Design review of a nanobody against a COQ10 START domain protein

The target is a coenzyme Q-binding protein COQ10 START domain-containing protein from Gammaproteobacteria.

Target sequence: MKVTRSVLVPYDAEEMFDVVNDVSSYPSFVPGCMDATVLESTPETMRATLMIKRAGVSLTLTTNNRLNRPSSIELGLVDGPFRYLSGQWRFEPLGDDGCRVALNLDFAASSLTALVIESMFGRMADEMVDAFVARAEHLYTDEN

Starting nanobody, numbered sequentially along the chain: EVQLVESGGGLVQAGGSLRLSCVASGITIEDHSMAWYRQPPGNERDWVATIMKSGTHFADSVKGRFTVSRDNAKNTLYLQMNSLEPEDTATYYCWDAYDFIWGQGTLVTVSS

All structures and effects on binding described here are computed predictions, not experimental measurements.

The first candidate, Ser33→Leu in the nanobody's CDR1, has much weaker predicted binding than the starting design. Ser33 hydrogen-bonds to the backbone of target Leu77 and packs against target Val78. Leucine cannot make that bond and may be too bulky so close to the strand, but the variant has no reliable pose in which to check this. The starting design remains the baseline.

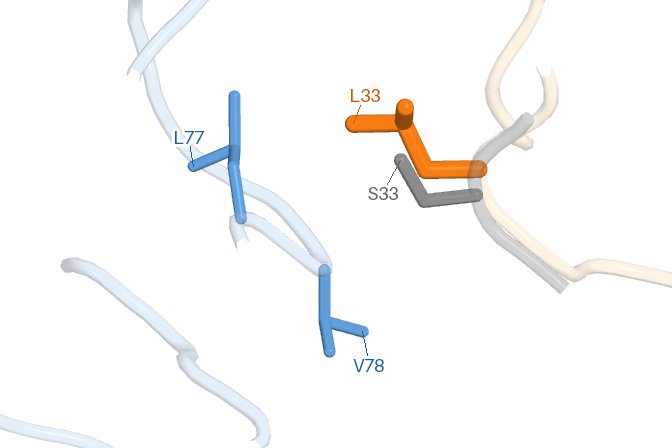
Ser33→Leu beside target Leu77 and Val78, with the old side chain in gray, the new one in orange and target residues in blue. In every panel, a dashed line is a polar contact in that particular model; the text follows the consensus of the predictions, so the two can differ.

With Phe58→Trp + Ala97→Tyr, predicted binding is stronger. In CDR2, either residue at position 58 only grazes target Arg83. In CDR3, Ala97 packs on target Gly76, while tyrosine reaches target Leu77 as well. Glycine leaves room for a ring to lie against the strand, which could explain the gain, although neither mutation is tested alone. Both enter the baseline.

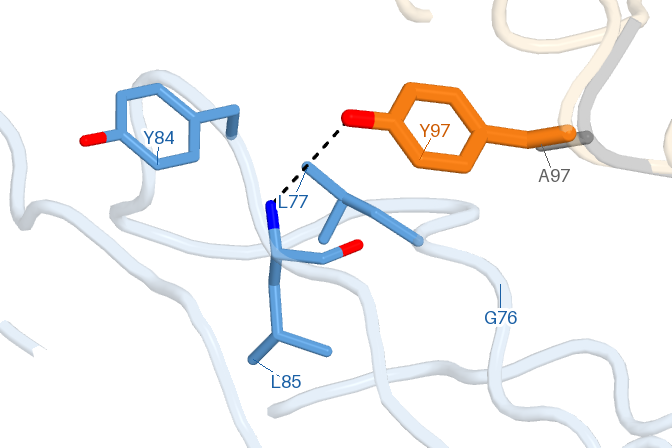
Ala97→Tyr with target Gly76, Leu77, Tyr84 and Leu85.

His57→Tyr + Tyr97→Ala makes predicted binding much weaker. Tyrosine at CDR2 position 57 packs on target Arg83 and Ser110, just as histidine does. Alanine at 97 gives up the close fit against target Gly76 and Leu77, only brushing them and Asn64. That lost packing is a plausible cause, but the change at 57 may contribute. Neither mutation is kept.

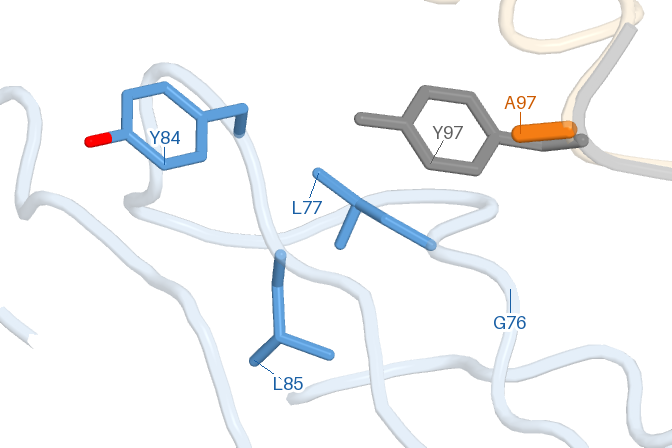
Tyr97→Ala with target Gly76, Leu77, Tyr84 and Leu85.

His57→Arg gives stronger predicted binding. Arginine preserves histidine's packing on target Arg83 and Ser110 and adds hydrogen bonds to Ser110 and the backbone of Gly80. The nanobody's Met52 also gains contact with target Val78. A long, flexible hydrogen-bond donor seems well suited to reaching these loop residues, despite the positive charge on Arg83. The baseline now carries Arg57, Trp58 and Tyr97.

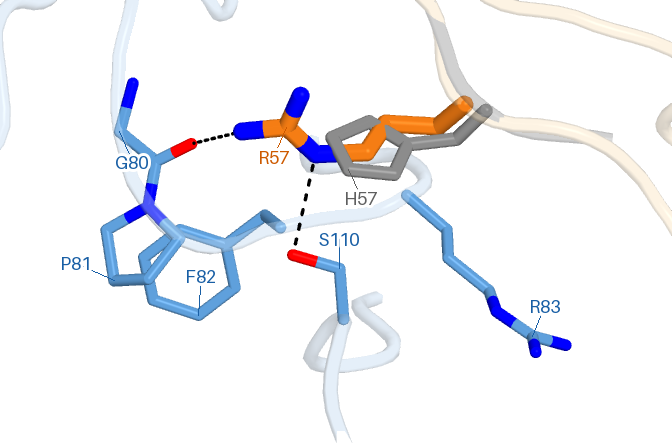
His57→Arg with target Gly80, Pro81, Phe82, Arg83 and Ser110.

Predicted binding is much weaker for Met52→Gly + Tyr98→Lys. In the baseline, Met52 of CDR2 lies along target Leu77, Val78 and Asp79, while Tyr98 of CDR3 packs on target Arg47 and Val78 and bonds to Asn64 through its own backbone. Glycine removes a hydrophobic side chain, and lysine would put a positive charge near Arg47. Either could be damaging, but no dependable pose emerges, and the pair is dropped.

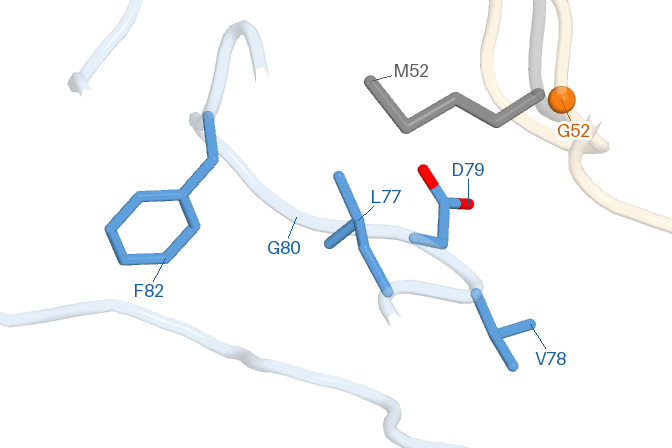
Met52→Gly, with the variant laid onto the earlier design's pose, beside target Leu77, Val78, Asp79, Gly80 and Phe82.

Ser54→Gly + Phe100→Tyr leaves predicted binding much weaker than the baseline's. In CDR2, glycine keeps the backbone hydrogen bond to target Asp79 but loses serine's side-chain bond. In CDR3, Phe100 covers target Asn64, Asn65, Arg66, Glu74, Leu75 and Gly76. Tyrosine no longer packs on Asn65 or Gly76, though it hydrogen-bonds to the backbones of Asn64, Glu74 and Gly76.

Elsewhere, the nanobody's Tyr97 gains a backbone bond to target Asn64, while its Trp47 and Arg57 lose their bonds to the backbones of target Arg83 and Gly80, respectively. The new hydrogen bonds apparently do not make up for the losses, and the cost cannot be assigned to either mutation. The baseline stands.

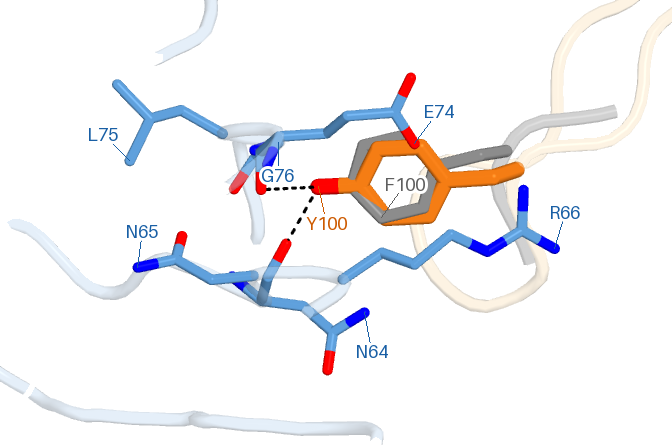
Phe100→Tyr with target Asn64, Asn65, Arg66, Glu74, Leu75 and Gly76.

For Ser33→Ala, predicted binding is weaker. Alanine still packs on target Val78 but has no hydroxyl to bond with the backbone of Leu77, and the nanobody's Met52 loses touch with Val78. Together with the larger loss for leucine, this suggests that position 33 needs to be both small and able to hydrogen-bond. Serine stays.

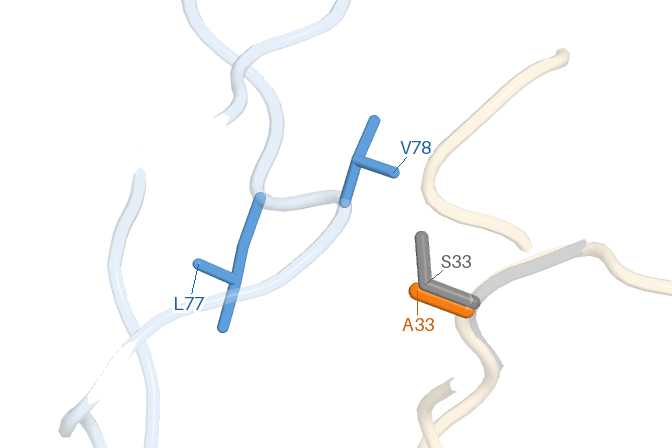
Ser33→Ala with target Leu77 and Val78.

Tyr97→Phe results in much weaker predicted binding. Phenylalanine packs on target Gly76 and Leu77 as tyrosine does. The nanobody's Tyr98 picks up packing on target Asn64, and its Met52 loses contact with target Val78. The missing hydroxyl is the only chemical difference, yet it has no identified bonding partner in the baseline, so the contacts do not explain a loss this large. Tyrosine is retained.

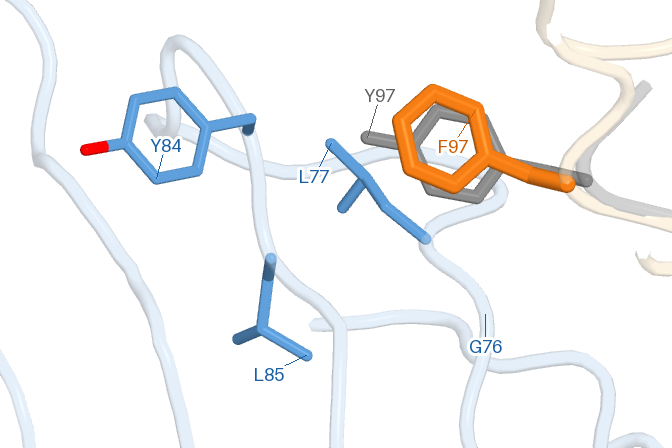
Tyr97→Phe with target Gly76, Leu77, Tyr84 and Leu85.

The candidate with Tyr98→Arg + Asp99→Gln has weaker predicted binding. The backbone hydrogen bonds from these CDR3 positions, 98 to target Asn64 and 99 to target Arg66, both survive. However, arginine gives up tyrosine's packing on target Arg47 and Val78 and brings a like charge close to Arg47. The nanobody's Met52 also loses its Val78 contact. Repulsion and lost packing are likely causes, though removing the charge at 99 could matter too. Neither change is carried forward.

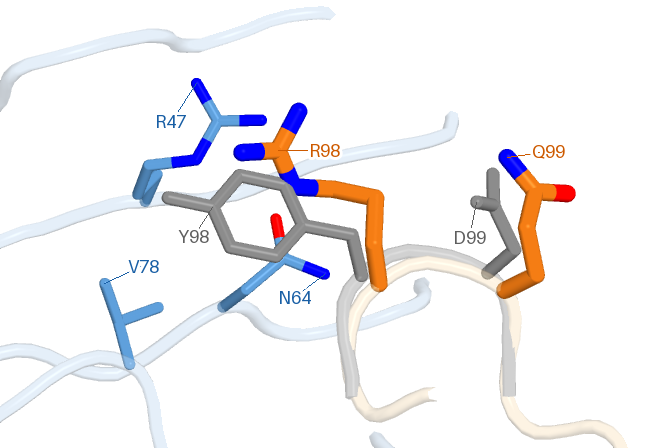
Tyr98→Arg + Asp99→Gln with target Arg47, Asn64 and Val78.

Tyr97→His makes predicted binding much weaker. The smaller, more polar ring still rests on target Gly76 and Leu77, while the nanobody's Met52 stops packing on Leu77. As with phenylalanine, touching the same residues is not enough to stand in for tyrosine, and the contacts leave the size of the drop largely unexplained. The baseline is unchanged.

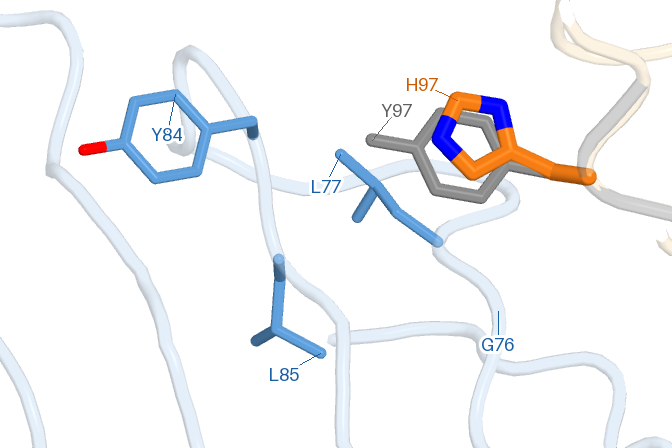
Tyr97→His with target Gly76, Leu77, Tyr84 and Leu85.

Under Phe100→His, predicted binding is much weaker. Histidine hydrogen-bonds to the backbone of target Asn64, but its packing shrinks to Arg66, Glu74 and Leu75. The nanobody's Trp47 also loses its bond to the backbone of target Arg83, and its Met52 comes away from target Leu77 and Val78. Broad coverage by a nonpolar ring appears to matter more here than an added hydrogen bond, a reading that also fits the Tyr100 candidate. Phe100 stays.

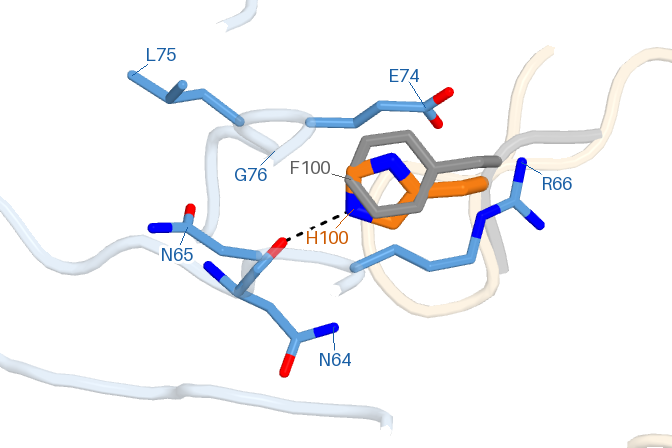
Phe100→His with target Asn64, Asn65, Arg66, Glu74, Leu75 and Gly76.

Weaker predicted binding follows from Tyr97→Ser. Serine keeps contact with target Gly76 and replaces the ring's packing on Leu77 with a hydrogen bond to that residue's backbone. In CDR2, Met52 loses its packing on target Leu77 and Val78, and Ser54 loses its backbone bond to target Asp79. The new bond may explain why serine costs less than phenylalanine or histidine, but Tyr97 remains in the baseline.

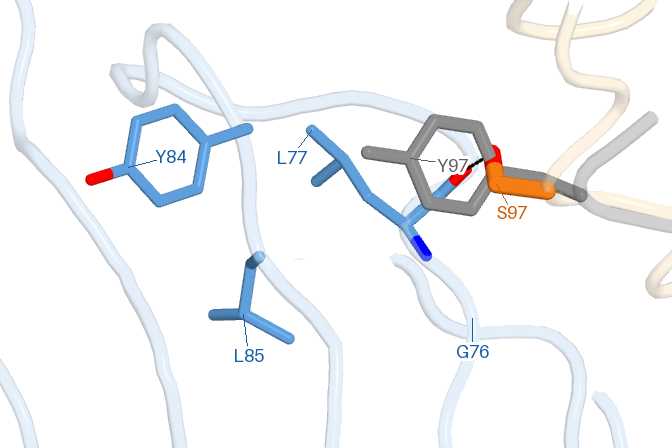
Tyr97→Ser with target Gly76, Leu77, Tyr84 and Leu85.

Ser54→His + Tyr98→Phe yields weaker predicted binding. Histidine packs on target Asp79 and hydrogen-bonds to it, but the backbone bond from position 54 disappears, as does the bond from the nanobody's Arg57 to target Gly80. Phenylalanine at 98 reproduces tyrosine's contacts with target Arg47, Val78 and Asn64. The visible losses point toward CDR2, although the pairing prevents a firm attribution. Both mutations are set aside.

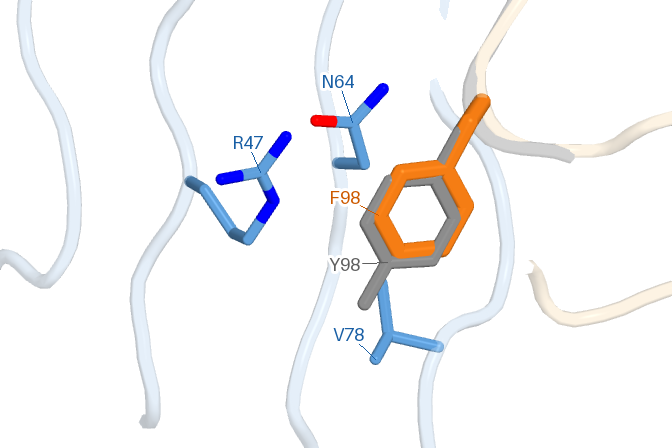
Tyr98→Phe with target Arg47, Asn64 and Val78.

With Tyr97→Trp, predicted binding is much weaker. The larger ring keeps the packing on target Gly76 and Leu77 and extends to Tyr84, while the nanobody's Met52 loses contact with target Val78. Reaching more of the target does not help here. The site may be sensitive to ring shape, but the contacts alone do not account for the result. Tyrosine is kept.

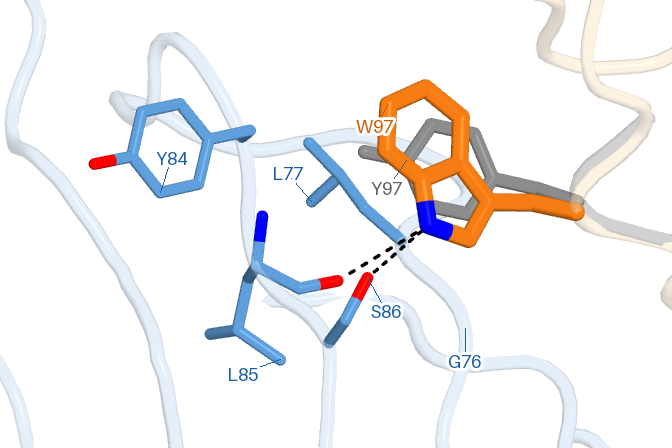
Tyr97→Trp with target Gly76, Leu77, Tyr84, Leu85 and Ser86.

Predicted binding becomes much weaker with Arg57→Trp. Tryptophan packs on target Arg83 and Ser110 but makes neither of arginine's hydrogen bonds, to Ser110 or to the Gly80 backbone. The nanobody also loses the bond from Trp47 to target Arg83, the packing of Met52 on target Val78, and the backbone bond from Asp99 to target Arg66. Histidine and tyrosine likewise offer only packing here, so arginine's polar reach is probably its advantage. Arg57 stays.

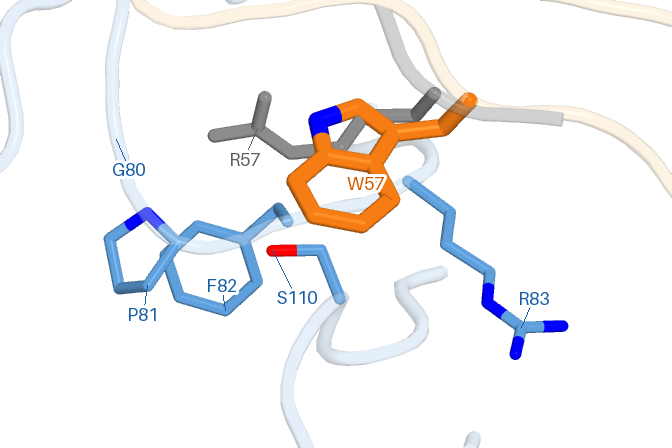
Arg57→Trp with target Gly80, Pro81, Phe82, Arg83 and Ser110.

Ser54→Asp has weaker predicted binding than the baseline. Serine bonds to target Asp79 through both its side chain and its backbone. Aspartate packs there without either bond and sets a negative charge beside another. Lost hydrogen bonding and repulsion are the likely reasons, and the glycine and histidine candidates also gave up part of serine's bonding. The mutation is not adopted.

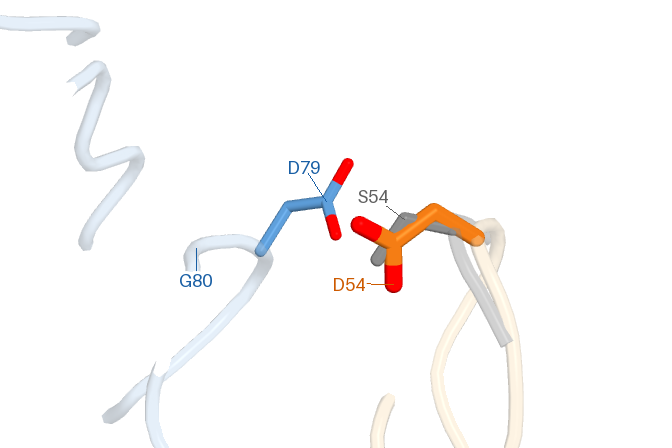
Ser54→Asp with target Asp79 and Gly80.

For Met52→Tyr + Lys53→Arg, predicted binding is much weaker. Flexible Met52 fits along target Leu77, Val78 and Asp79, whereas Lys53 makes only glancing contact with Asp79. A rigid aromatic ring might crowd the space methionine occupies, but the variant has no trustworthy pose and the two effects cannot be separated. The baseline holds.

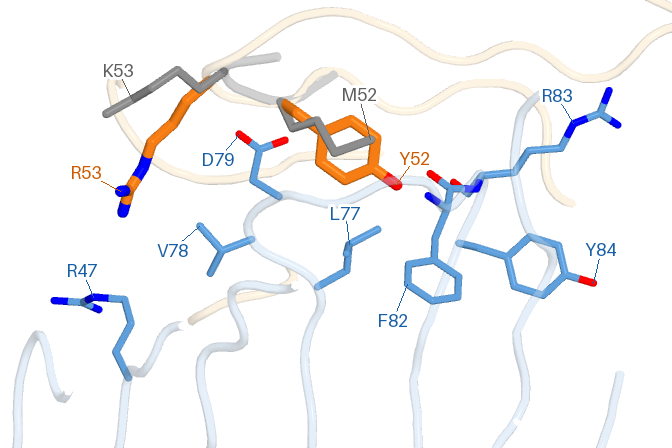
Met52→Tyr + Lys53→Arg, with the variant laid onto the earlier design's pose, beside target Arg47, Leu77, Val78, Asp79, Phe82, Arg83 and Tyr84.

The best design overall carries His57→Arg + Phe58→Trp + Ala97→Tyr. Its predicted binding is much stronger than the starting nanobody's, and its interface is modelled with confidence.

Final nanobody sequence: EVQLVESGGGLVQAGGSLRLSCVASGITIEDHSMAWYRQPPGNERDWVATIMKSGTRWADSVKGRFTVSRDNAKNTLYLQMNSLEPEDTATYYCWDYYDFIWGQGTLVTVSS

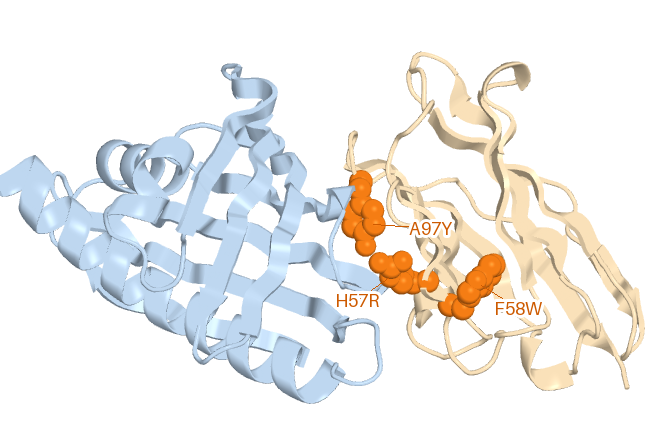
The whole final complex, with the target in pale blue, the nanobody in pale orange and the side chains that differ from the start as orange spheres.

The predictions favor a binder that covers the target strand from Glu74 to Asp79 and its neighbor from Asn64 to Arg66. In CDR3, that means a nonpolar phenylalanine at 100 spanning both strands, and tyrosine at 97 over target Gly76 and Leu77, where other rings are poor substitutes. An uncharged aromatic residue appears to suit 98, beside target Arg47 and Val78, while the backbones of 98 and 99 bond to target Asn64 and Arg66.

In CDR1 and CDR2, the predictions favor serine at 33 for the target's Leu77 backbone, serine at 54 for its Asp79, and arginine at 57 to reach its Gly80 and Ser110. Methionine is worth keeping at 52, although its replacements were tried only in pairs, and the value of Trp58 is unresolved. Target Arg83 is held by a salt bridge from framework Asp60 and by hydrogen bonds to its backbone from the nanobody's Trp47 and Thr50, none of which was mutated.

The computed results argue against bulk at 33, aromatic replacements for Arg57, polar rings at 100, a negative charge facing target Asp79 and, less certainly, a positive charge facing target Arg47. An added hydrogen bond or a wider footprint is not favored when it comes at the expense of the existing fit.